Nanobody mutants against Single-minded 2

A tyrosine on a β-strand of Single-minded 2 from Hemiptera is the landmark of this binding site, with the starting nanobody's CDR1 and CDR2 gathered around its ring. The target sequence may represent just one domain of the protein.

Target sequence: MFMFRASLDLKLIFLDARVSQLTGYEPQDLIEKTLYHYIHGNDIHNMRLSHHTLLLKGQVTTKYYRLLAKDGGWVWVQSYATIVHNSRSSRPHCIVSVNYVLR

Starting nanobody (VHH, 121 residues): QVQLQESGGGLVQAGGSLRLSCAASRSGVIIVIANWYRQPPGMQRELVATIIIGGDTNYADSVKGRFTISRDRARNTVYLQMNSLKPEDTGVYYCNADIADLEIEGAYDYWGQGTQVTVSS

Backbone model:
Amino acid sequence: MFMFRASLDLKLIFLDARVSQLTGYEPQDLIEKTLYHYIHGNDIHNMRLSHHTLLLKGQVTTKYYRLLAKDGGWVWVQSYATIVHNSRSSRPHCIVSVNYVLR
Amino acid sequence: QVQLQESGGGLVQAGGSLRLSCAASRSGVIIVIANWYRQPPGMQRELVATIIIGGDTNYADSVKGRFTISRDRARNTVYLQMNSLKPEDTGVYYCNADIADLEIEGAYDYWGQGTQVTVSS
Repeated sequence: MFMFRASLDLKLIFLDARVSQLTGYEPQDLIEKTLYHYIHGNDIHNMRLSHHTLLLKGQVTTKYYRLLAKDGGWVWVQSYATIVHNSRSSRPHCIVSVNYVLR
Repeated sequence: QVQLQESGGGLVQAGGSLRLSCAASRSGVIIVIANWYRQPPGMQRELVATIIIGGDTNYADSVKGRFTISRDRARNTVYLQMNSLKPEDTGVYYCNADIADLEIEGAYDYWGQGTQVTVSS
């Protein structure tokens, strides 16, 4: 599993280093990119629904979706996401997601 | 750094109830998946119940309708309500959770130390 932080529109802010062994990307390859860029076209609709649920209810478990790996193949992922309020007002609300790569 | 602390185990007569608790040792964490496992005497550890972020639950067939897993987000605590207890429910109950740690910016799997549940006839 690996964790990421994103803005509420799913622009990636931070990823833990385990993303590299699971997907082939280094965290810096993905920072400032939208997660949607890496999602298989057939999975976009379900991800949009999950994203809406997350914004509405504050938490979501996604369906399995395909993430584009650096080698050009696809890895299956399920994400467990929540909105986090920063108690220090210097940062806005963000998405924290724990992501499981399946075989 | 984060520890799971279990409580609520003990000795109870058949037909009785117990409530197990599992608390994360500090704030700044989010439980994304929580599990209760049990190990009956002389048997392998088995999954009893799961709760995921968003509130969906799953149960082993042997406990469906008798056990309820729940969580208190504000207290970072997971519960197992065990009703209509049977002698075959006897064992060591373990809390297990996947936790997003917002202070160290990572997600990790943790185990509690276990709590004994003994159901007498």

That tyrosine is Tyr80. Beyond it, CDR3 reaches across the target's strands to Arg5 and Phe14, and to Arg18 in a helix. Numbering runs sequentially along each chain and follows no antibody scheme. All structures and binding effects here are computed predictions, and none is an experimental finding.

Each mutant is built on the working design, the best so far, and its mutations are kept only if it scores above that design. Mutations always refer to the nanobody.

1. G54T changes a CDR2 glycine whose backbone hydrogen-bonds to target Gln59. The mutant comes out ahead in the prediction and becomes the working design. Thr54 packs against target Gln59 and Val60, and framework Arg73 gains a hydrogen bond to Gln59. The glycine's hydrogen bond goes, as do the contacts of binder Ile52 and Ile53 with target Thr61 and of binder Leu102 with target Val84. A small branched side chain probably covers enough surface to repay those losses.

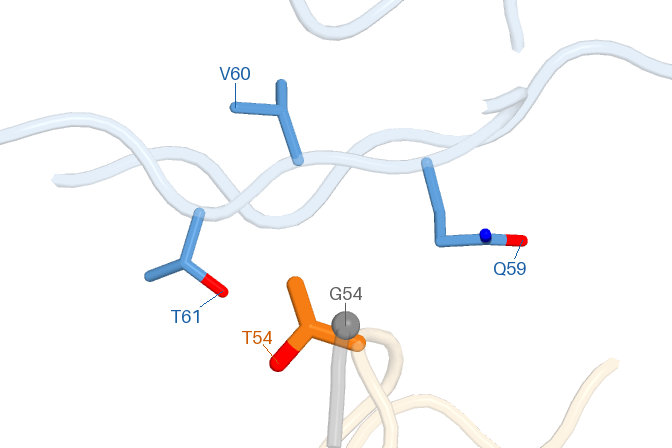
G54T beside target Gln59, Val60 and Thr61, with the old side chain in gray, the new one in orange and target residues in blue. These views use one predicted model apiece and draw its polar contacts as dashes; the text follows the consensus of the predictions, so the two can differ.

2. T54L + D109W replaces the threonine lying on target Gln59 and Val60, along with a CDR3 aspartate that grazes target Met1. Predicted affinity falls steeply, and the model finds no reliable binding arrangement. Leucine may be too large where threonine fits, or tryptophan may disturb CDR3, but the two effects cannot be separated.

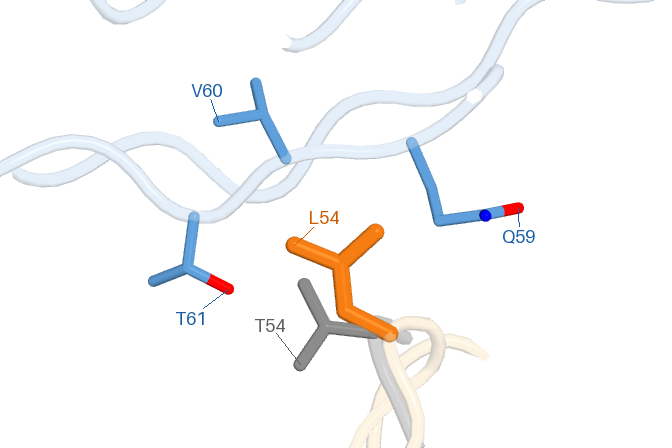
T54L overlaid on the earlier design's pose, near target Gln59, Val60 and Thr61.

3. E105L + Y108D alters CDR3, where Glu105 rests on target Arg5 and Phe14 and forms a salt bridge with the arginine, while Tyr108 lies against target Arg18. This mutant scores far below the working design, and its placement on the target is uncertain. Leucine cannot offer Arg5 a polar partner, which is a plausible cost, though the loss of the tyrosine ring could also matter.

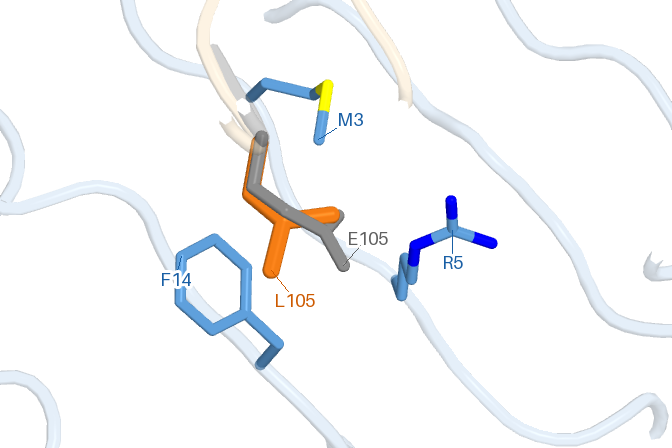
E105L superimposed on the earlier design's pose, with target Met3, Arg5 and Phe14.

4. A100W + E105T changes a CDR3 alanine in marginal contact with target Met3, Val96 and Val98, plus the glutamate paired with target Arg5. The result is a much poorer predicted binder with no dependable pose. The space beside the alanine may be too shallow for an indole ring, and threonine gives up the salt bridge.

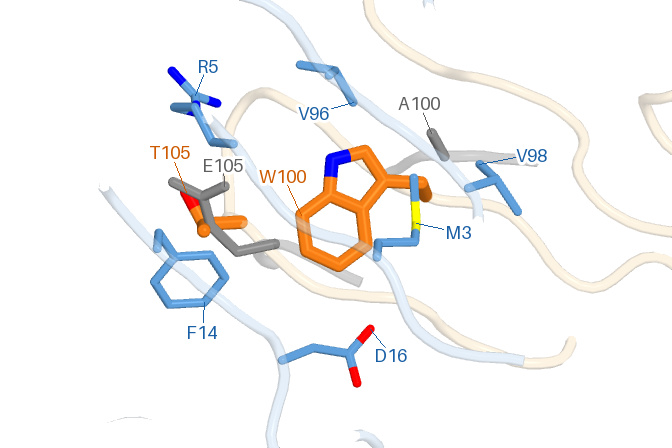
A100W + E105T with target Met3, Arg5, Phe14, Asp16, Val96 and Val98.

5. D98Y acts on a CDR3 aspartate that touches target Met1 and Tyr100 and hydrogen-bonds to that tyrosine. It is predicted to impair binding severely. The new ring still packs against both target residues, but the hydrogen bond is gone. Since this mutation stands alone, it suggests that a compact hydrogen-bond acceptor is worth more here than aromatic surface.

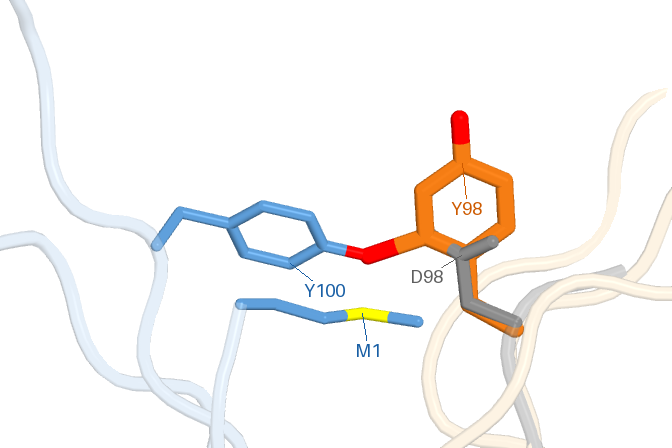
D98Y next to target Met1 and Tyr100.

6. G106Y + Y108W involves a CDR3 glycine that skims target Met3, Asp16 and Arg18, and the tyrosine resting on Arg18. The mutant comes out far behind in the prediction, without a well-defined complex. Adding aromatic bulk at two nearby positions may crowd the loop, although there are no trustworthy contacts to confirm this.

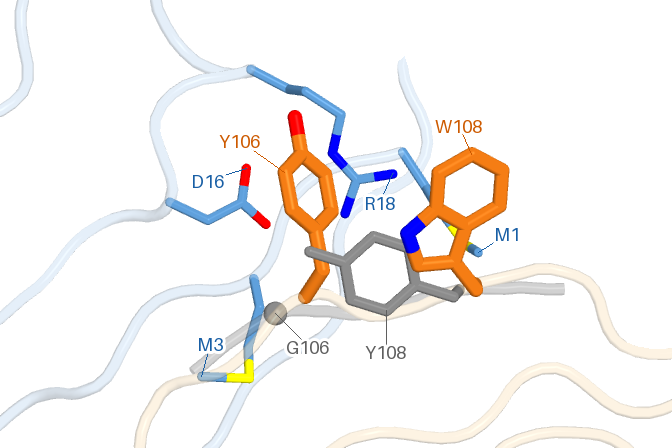
G106Y + Y108W placed on the earlier design's pose, among target Met1, Met3, Asp16 and Arg18.

7. T54N + L102F + E105A spans CDR2 and CDR3. Thr54 contacts target Gln59 and Val60, Leu102 sits on target Val96, and Glu105 meets target Arg5 and Phe14. Predicted affinity drops sharply, and the model cannot settle on a pose. Alanine removes the charge that pairs with Arg5, but the asparagine or the larger phenylalanine could equally be responsible.

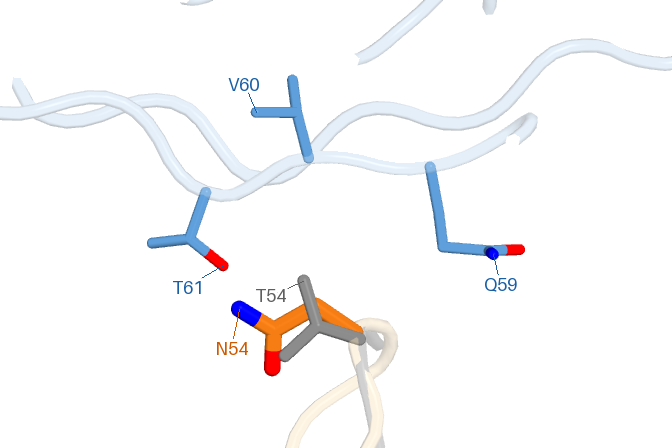
T54N laid over the earlier design's pose, beside target Gln59, Val60 and Thr61.

8. V32K replaces a CDR1 valine nestled against target Tyr80 and Val98. The mutant scores well below the working design and has no convincing modelled position on the target. The likely reason is that a long, charged side chain suits this hydrophobic patch badly, since burying lysine's amine without a partner is costly.

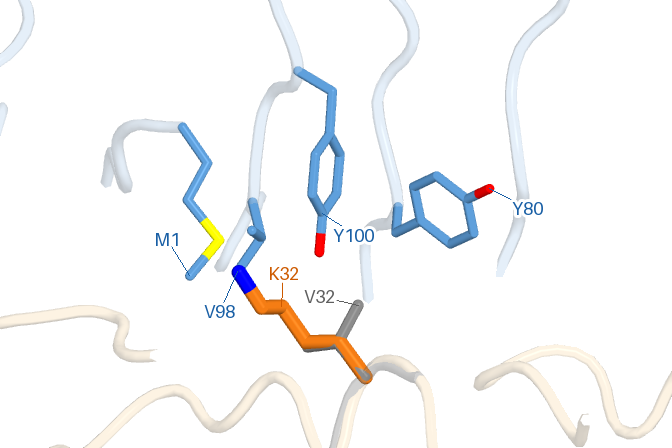
V32K overlaid on the earlier design's pose, with target Met1, Tyr80, Val98 and Tyr100.

9. I33Y changes the neighbouring CDR1 isoleucine, which packs against target Tyr80 and Tyr100. This is a far poorer predicted binder, and its pose is unresolved. Aromatic rings often pack well together, but the space by these tyrosines seems to fit isoleucine's compact, branched shape better than another ring.

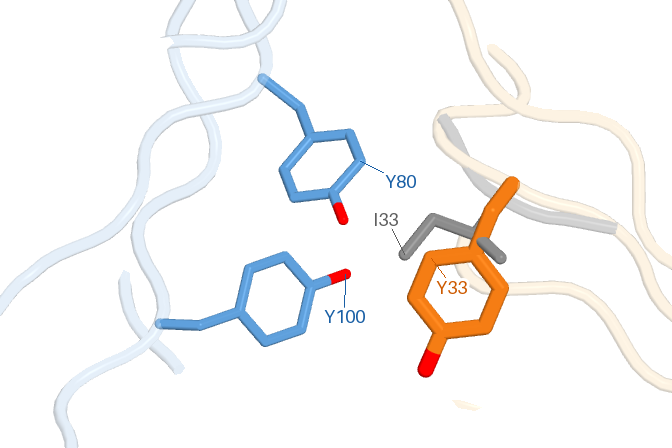
I33Y superimposed on the earlier design's pose, near target Tyr80 and Tyr100.

10. E105D + G106R shortens the CDR3 acid that contacts target Arg5 and Phe14, and replaces the glycine lying loosely by target Met3, Asp16 and Arg18. Predicted affinity rises, so both mutations enter the working design. Asp105 keeps the salt bridge and the Phe14 contact while adding target Met3. Arg106 packs against target Asp16, and the backbone of binder Leu102 gains a hydrogen bond to target Arg5. The shorter acid may let the loop sit closer, though either mutation could account for the gain.

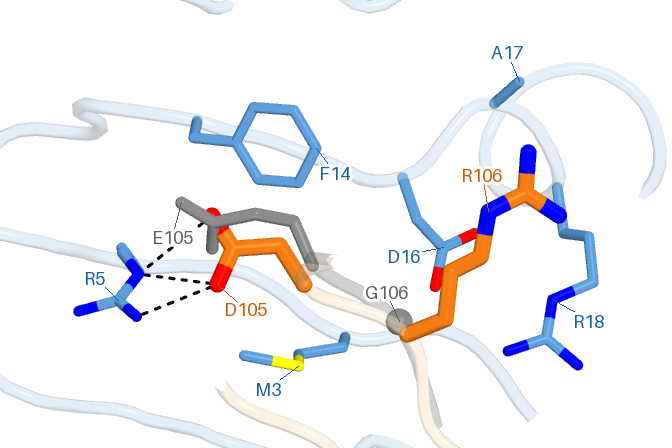
E105D + G106R with target Met3, Arg5, Phe14, Asp16, Ala17 and Arg18.

11. I30M + D105S + A107L changes CDR1 Ile30, which rests on target Thr82, and the aspartate bridging to target Arg5. It also enlarges CDR3 Ala107, which packs on target Met1 and Val98 and hydrogen-bonds to target Arg18 through its backbone. The combination is predicted to impair binding greatly and yields no credible pose. Serine may be too short to engage Arg5, and leucine may overfill the alanine's space. The methionine's part is unknown.

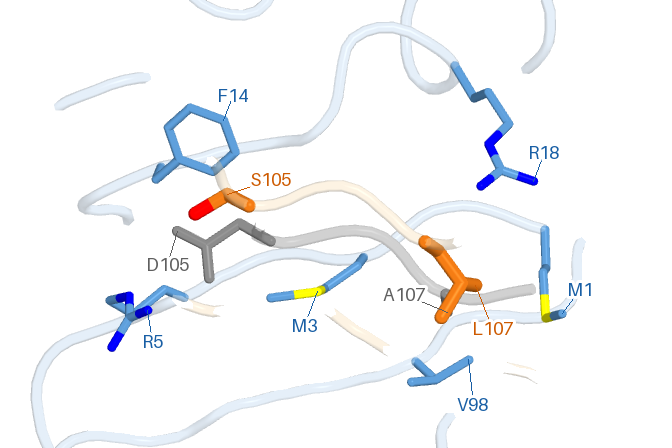
A107L + D105S with target Met1, Met3, Arg5, Phe14, Arg18 and Val98.

12. D105F + A107V replaces the aspartate against target Met3, Arg5 and Phe14 and the alanine against target Met1 and Val98. The mutant lands far behind in the prediction, with its binding geometry undetermined. Phenylalanine cannot accept a hydrogen bond from Arg5 as a side-chain oxygen can, and even valine may be too bulky at 107. Neither explanation is tested separately.

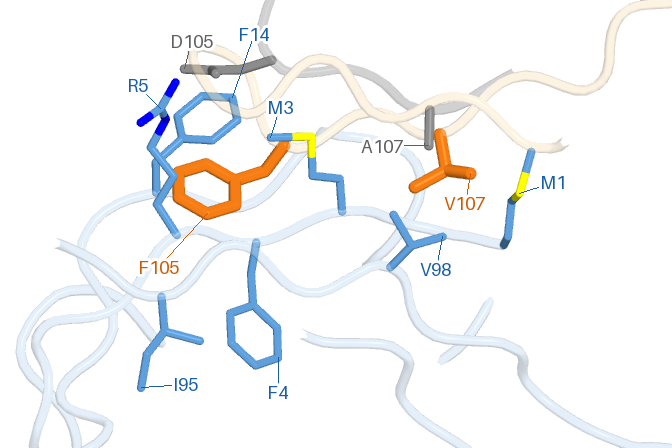
D105F + A107V placed on the earlier design's pose, among target Met1, Met3, Phe4, Arg5, Phe14, Ile95 and Val98.

13. I53M + Y108F changes a CDR2 isoleucine packed on target Gln59, Tyr80 and Thr82, and a tyrosine that now only brushes target Met1 and Arg18. It scores below the working design. Met53 keeps Tyr80 and picks up target Ala81 but leaves Gln59 and Thr82, while Phe108 just grazes Met1. The flexible methionine may fill this spot less well than isoleucine, although the missing hydroxyl at 108 could contribute.

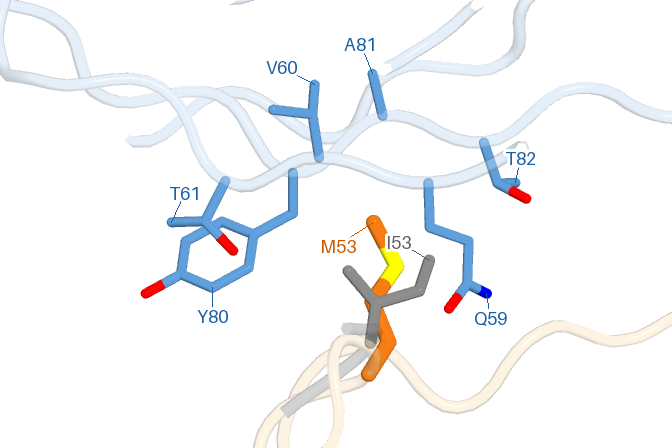
I53M beside target Gln59, Val60, Thr61, Tyr80, Ala81 and Thr82.

14. D105N + Y108E + D109K rearranges the charges of CDR3. Asp105 holds the salt bridge to target Arg5, Tyr108 lightly touches target Met1 and Arg18, and Asp109 lightly touches Met1. The mutant is a better predicted binder and becomes the working design with all three mutations. Asn105 preserves the packing on target Met3, Arg5 and Phe14 and hydrogen-bonds to Arg5, so a charge at 105 appears dispensable in this setting. Glu108 forms a salt bridge with Arg18, and Lys109 remains peripheral. The new ion pair is a likely source of the gain, but it is not tested alone.

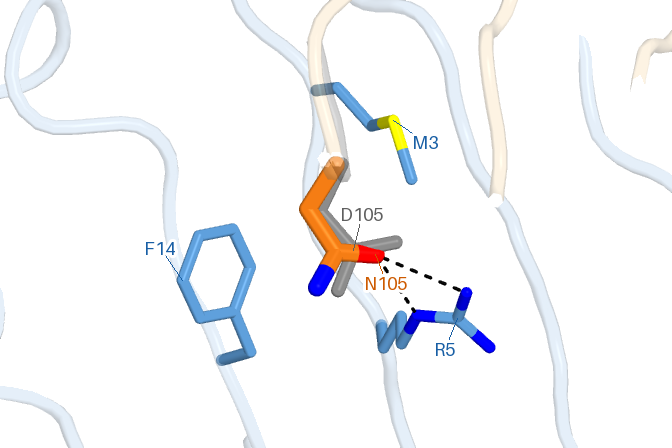
D105N with target Met3, Arg5 and Phe14.

15. D101S alters a CDR3 aspartate that makes only glancing contact with target Met3. Predicted affinity falls. Ser101 is just as marginal, while binder Asn105 loses its packing on Met3 and binder Ile30 gains target Val96. The direct contacts do not explain the result, and the aspartate may instead help to shape the loop.

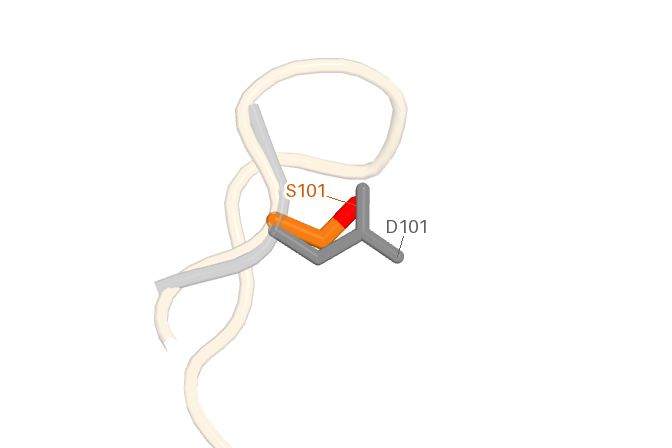
D101S, with no target residue near enough to be drawn.

16. I33F + D98Y replaces the isoleucine against target Tyr80 and Tyr100 and the aspartate that touches target Met1 and hydrogen-bonds to Tyr100. The mutant scores far below the working design. Phe33 has no consistent contact with the target, and Tyr98 retains only Met1. Binder Ile52, Asn105 and Ala107 also lose their packing on target Tyr80, Met3 and Met1, respectively. Both mutations resemble costly single ones (mutants 5 and 9), suggesting that extra rings fit poorly around target Tyr100.

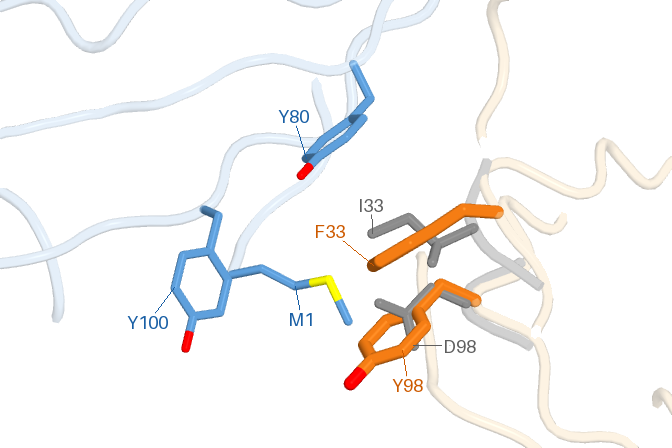
D98Y + I33F near target Met1, Tyr80 and Tyr100.

17. V32L + L102E changes the valine on target Tyr80 and Val98, and the leucine that packs on target Val96 and hydrogen-bonds to target Arg5 through its backbone. A large loss of affinity is predicted, and no reliable complex emerges. Glutamate would bring a charge against a hydrophobic valine, while leucine may be too long for position 32. Either could be enough.

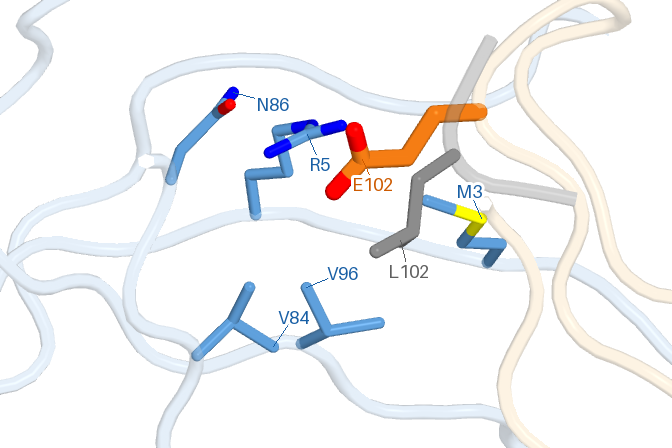
L102E overlaid on the earlier design's pose, with target Met3, Arg5, Val84, Asn86 and Val96.

18. I33L + I53L + L102V exchanges aliphatic side chains in all three CDRs. Ile33 contacts target Tyr80 and Tyr100, Ile53 contacts target Tyr80 and Thr82, and Leu102 contacts target Val96 and Arg5. The mutant comes out behind in the prediction. Leu33 leaves Tyr80 and hardly reaches Tyr100, while Leu53 keeps Tyr80 but trades Thr82 for target Gln59 and Ala81. Val102 preserves the leucine's contacts, and binder Ala107 loses target Met1. Leucine and isoleucine are isomers, so these shifts suggest that branching matters as well as hydrophobicity.

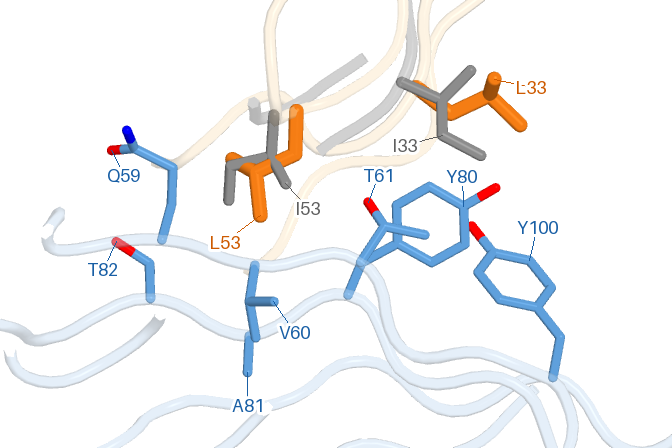
I53L + I33L with target Gln59, Val60, Thr61, Tyr80, Ala81, Thr82 and Tyr100.

19. I30F + I33L changes the CDR1 isoleucines that rest on target Thr82 and on target Tyr80 and Tyr100, respectively. It is a poorer predicted binder than the working design. Phe30 keeps Thr82 and adds target Val96, but Leu33 holds only Tyr80. Binder Asp98 gains packing on target Tyr100, and binder Ala107 again loses target Met1. The looser fit of Leu33, shared with mutant 18, probably outweighs the added contacts, though Phe30 could also carry a cost.

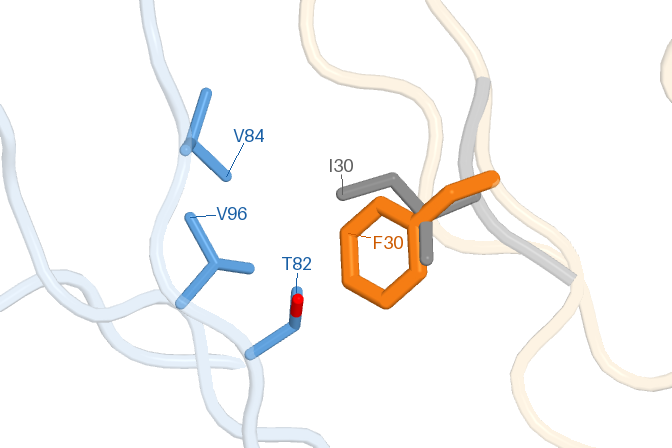
I30F beside target Thr82, Val84 and Val96.

The best design overall is mutant 14, which differs from the start by G54T + E105N + G106R + Y108E + D109K. Its predicted affinity is far above that of the starting nanobody, and its interface is modelled with confidence.

Final sequence: QVQLQESGGGLVQAGGSLRLSCAASRSGVIIVIANWYRQPPGMQRELVATIIITGDTNYADSVKGRFTISRDRARNTVYLQMNSLKPEDTGVYYCNADIADLEINRAEKYWGQGTQVTVSS

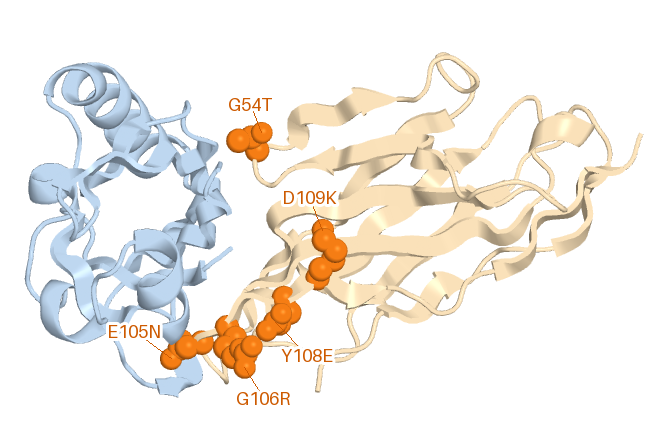
The whole final complex, with the target in pale blue, the nanobody in pale orange and the side chains that differ from the start as orange spheres.

The predictions favor compact, β-branched hydrophobic side chains around target Tyr80. Binder Val32 and Ile33 cover this residue along with target Val98 and Tyr100, supported by binder Ile52 and Ile53, with binder Ile30 on target Thr82. At the edge of the patch, threonine is preferred to glycine at binder position 54, where it meets target Val60.

In CDR3, the predictions favor well-placed polar partners: Asp98 for target Tyr100, asparagine or aspartate at 105 for target Arg5, and Glu108 for target Arg18. Binder Leu102 and Ala107 pair nonpolar packing with backbone hydrogen bonds to those same arginines. Arg106 is less certain, since it is never tested alone and ends up close to the like charge of target Arg18.

The clearest changes to avoid in the binder are lysine at 32, tyrosine at 33 or 98, and serine in place of Asp101. Mutants that enlarge Ala100 or Ala107, or put anything other than Glu, Asp or Asn at 105, also fare badly in the predictions, although each carries other mutations too.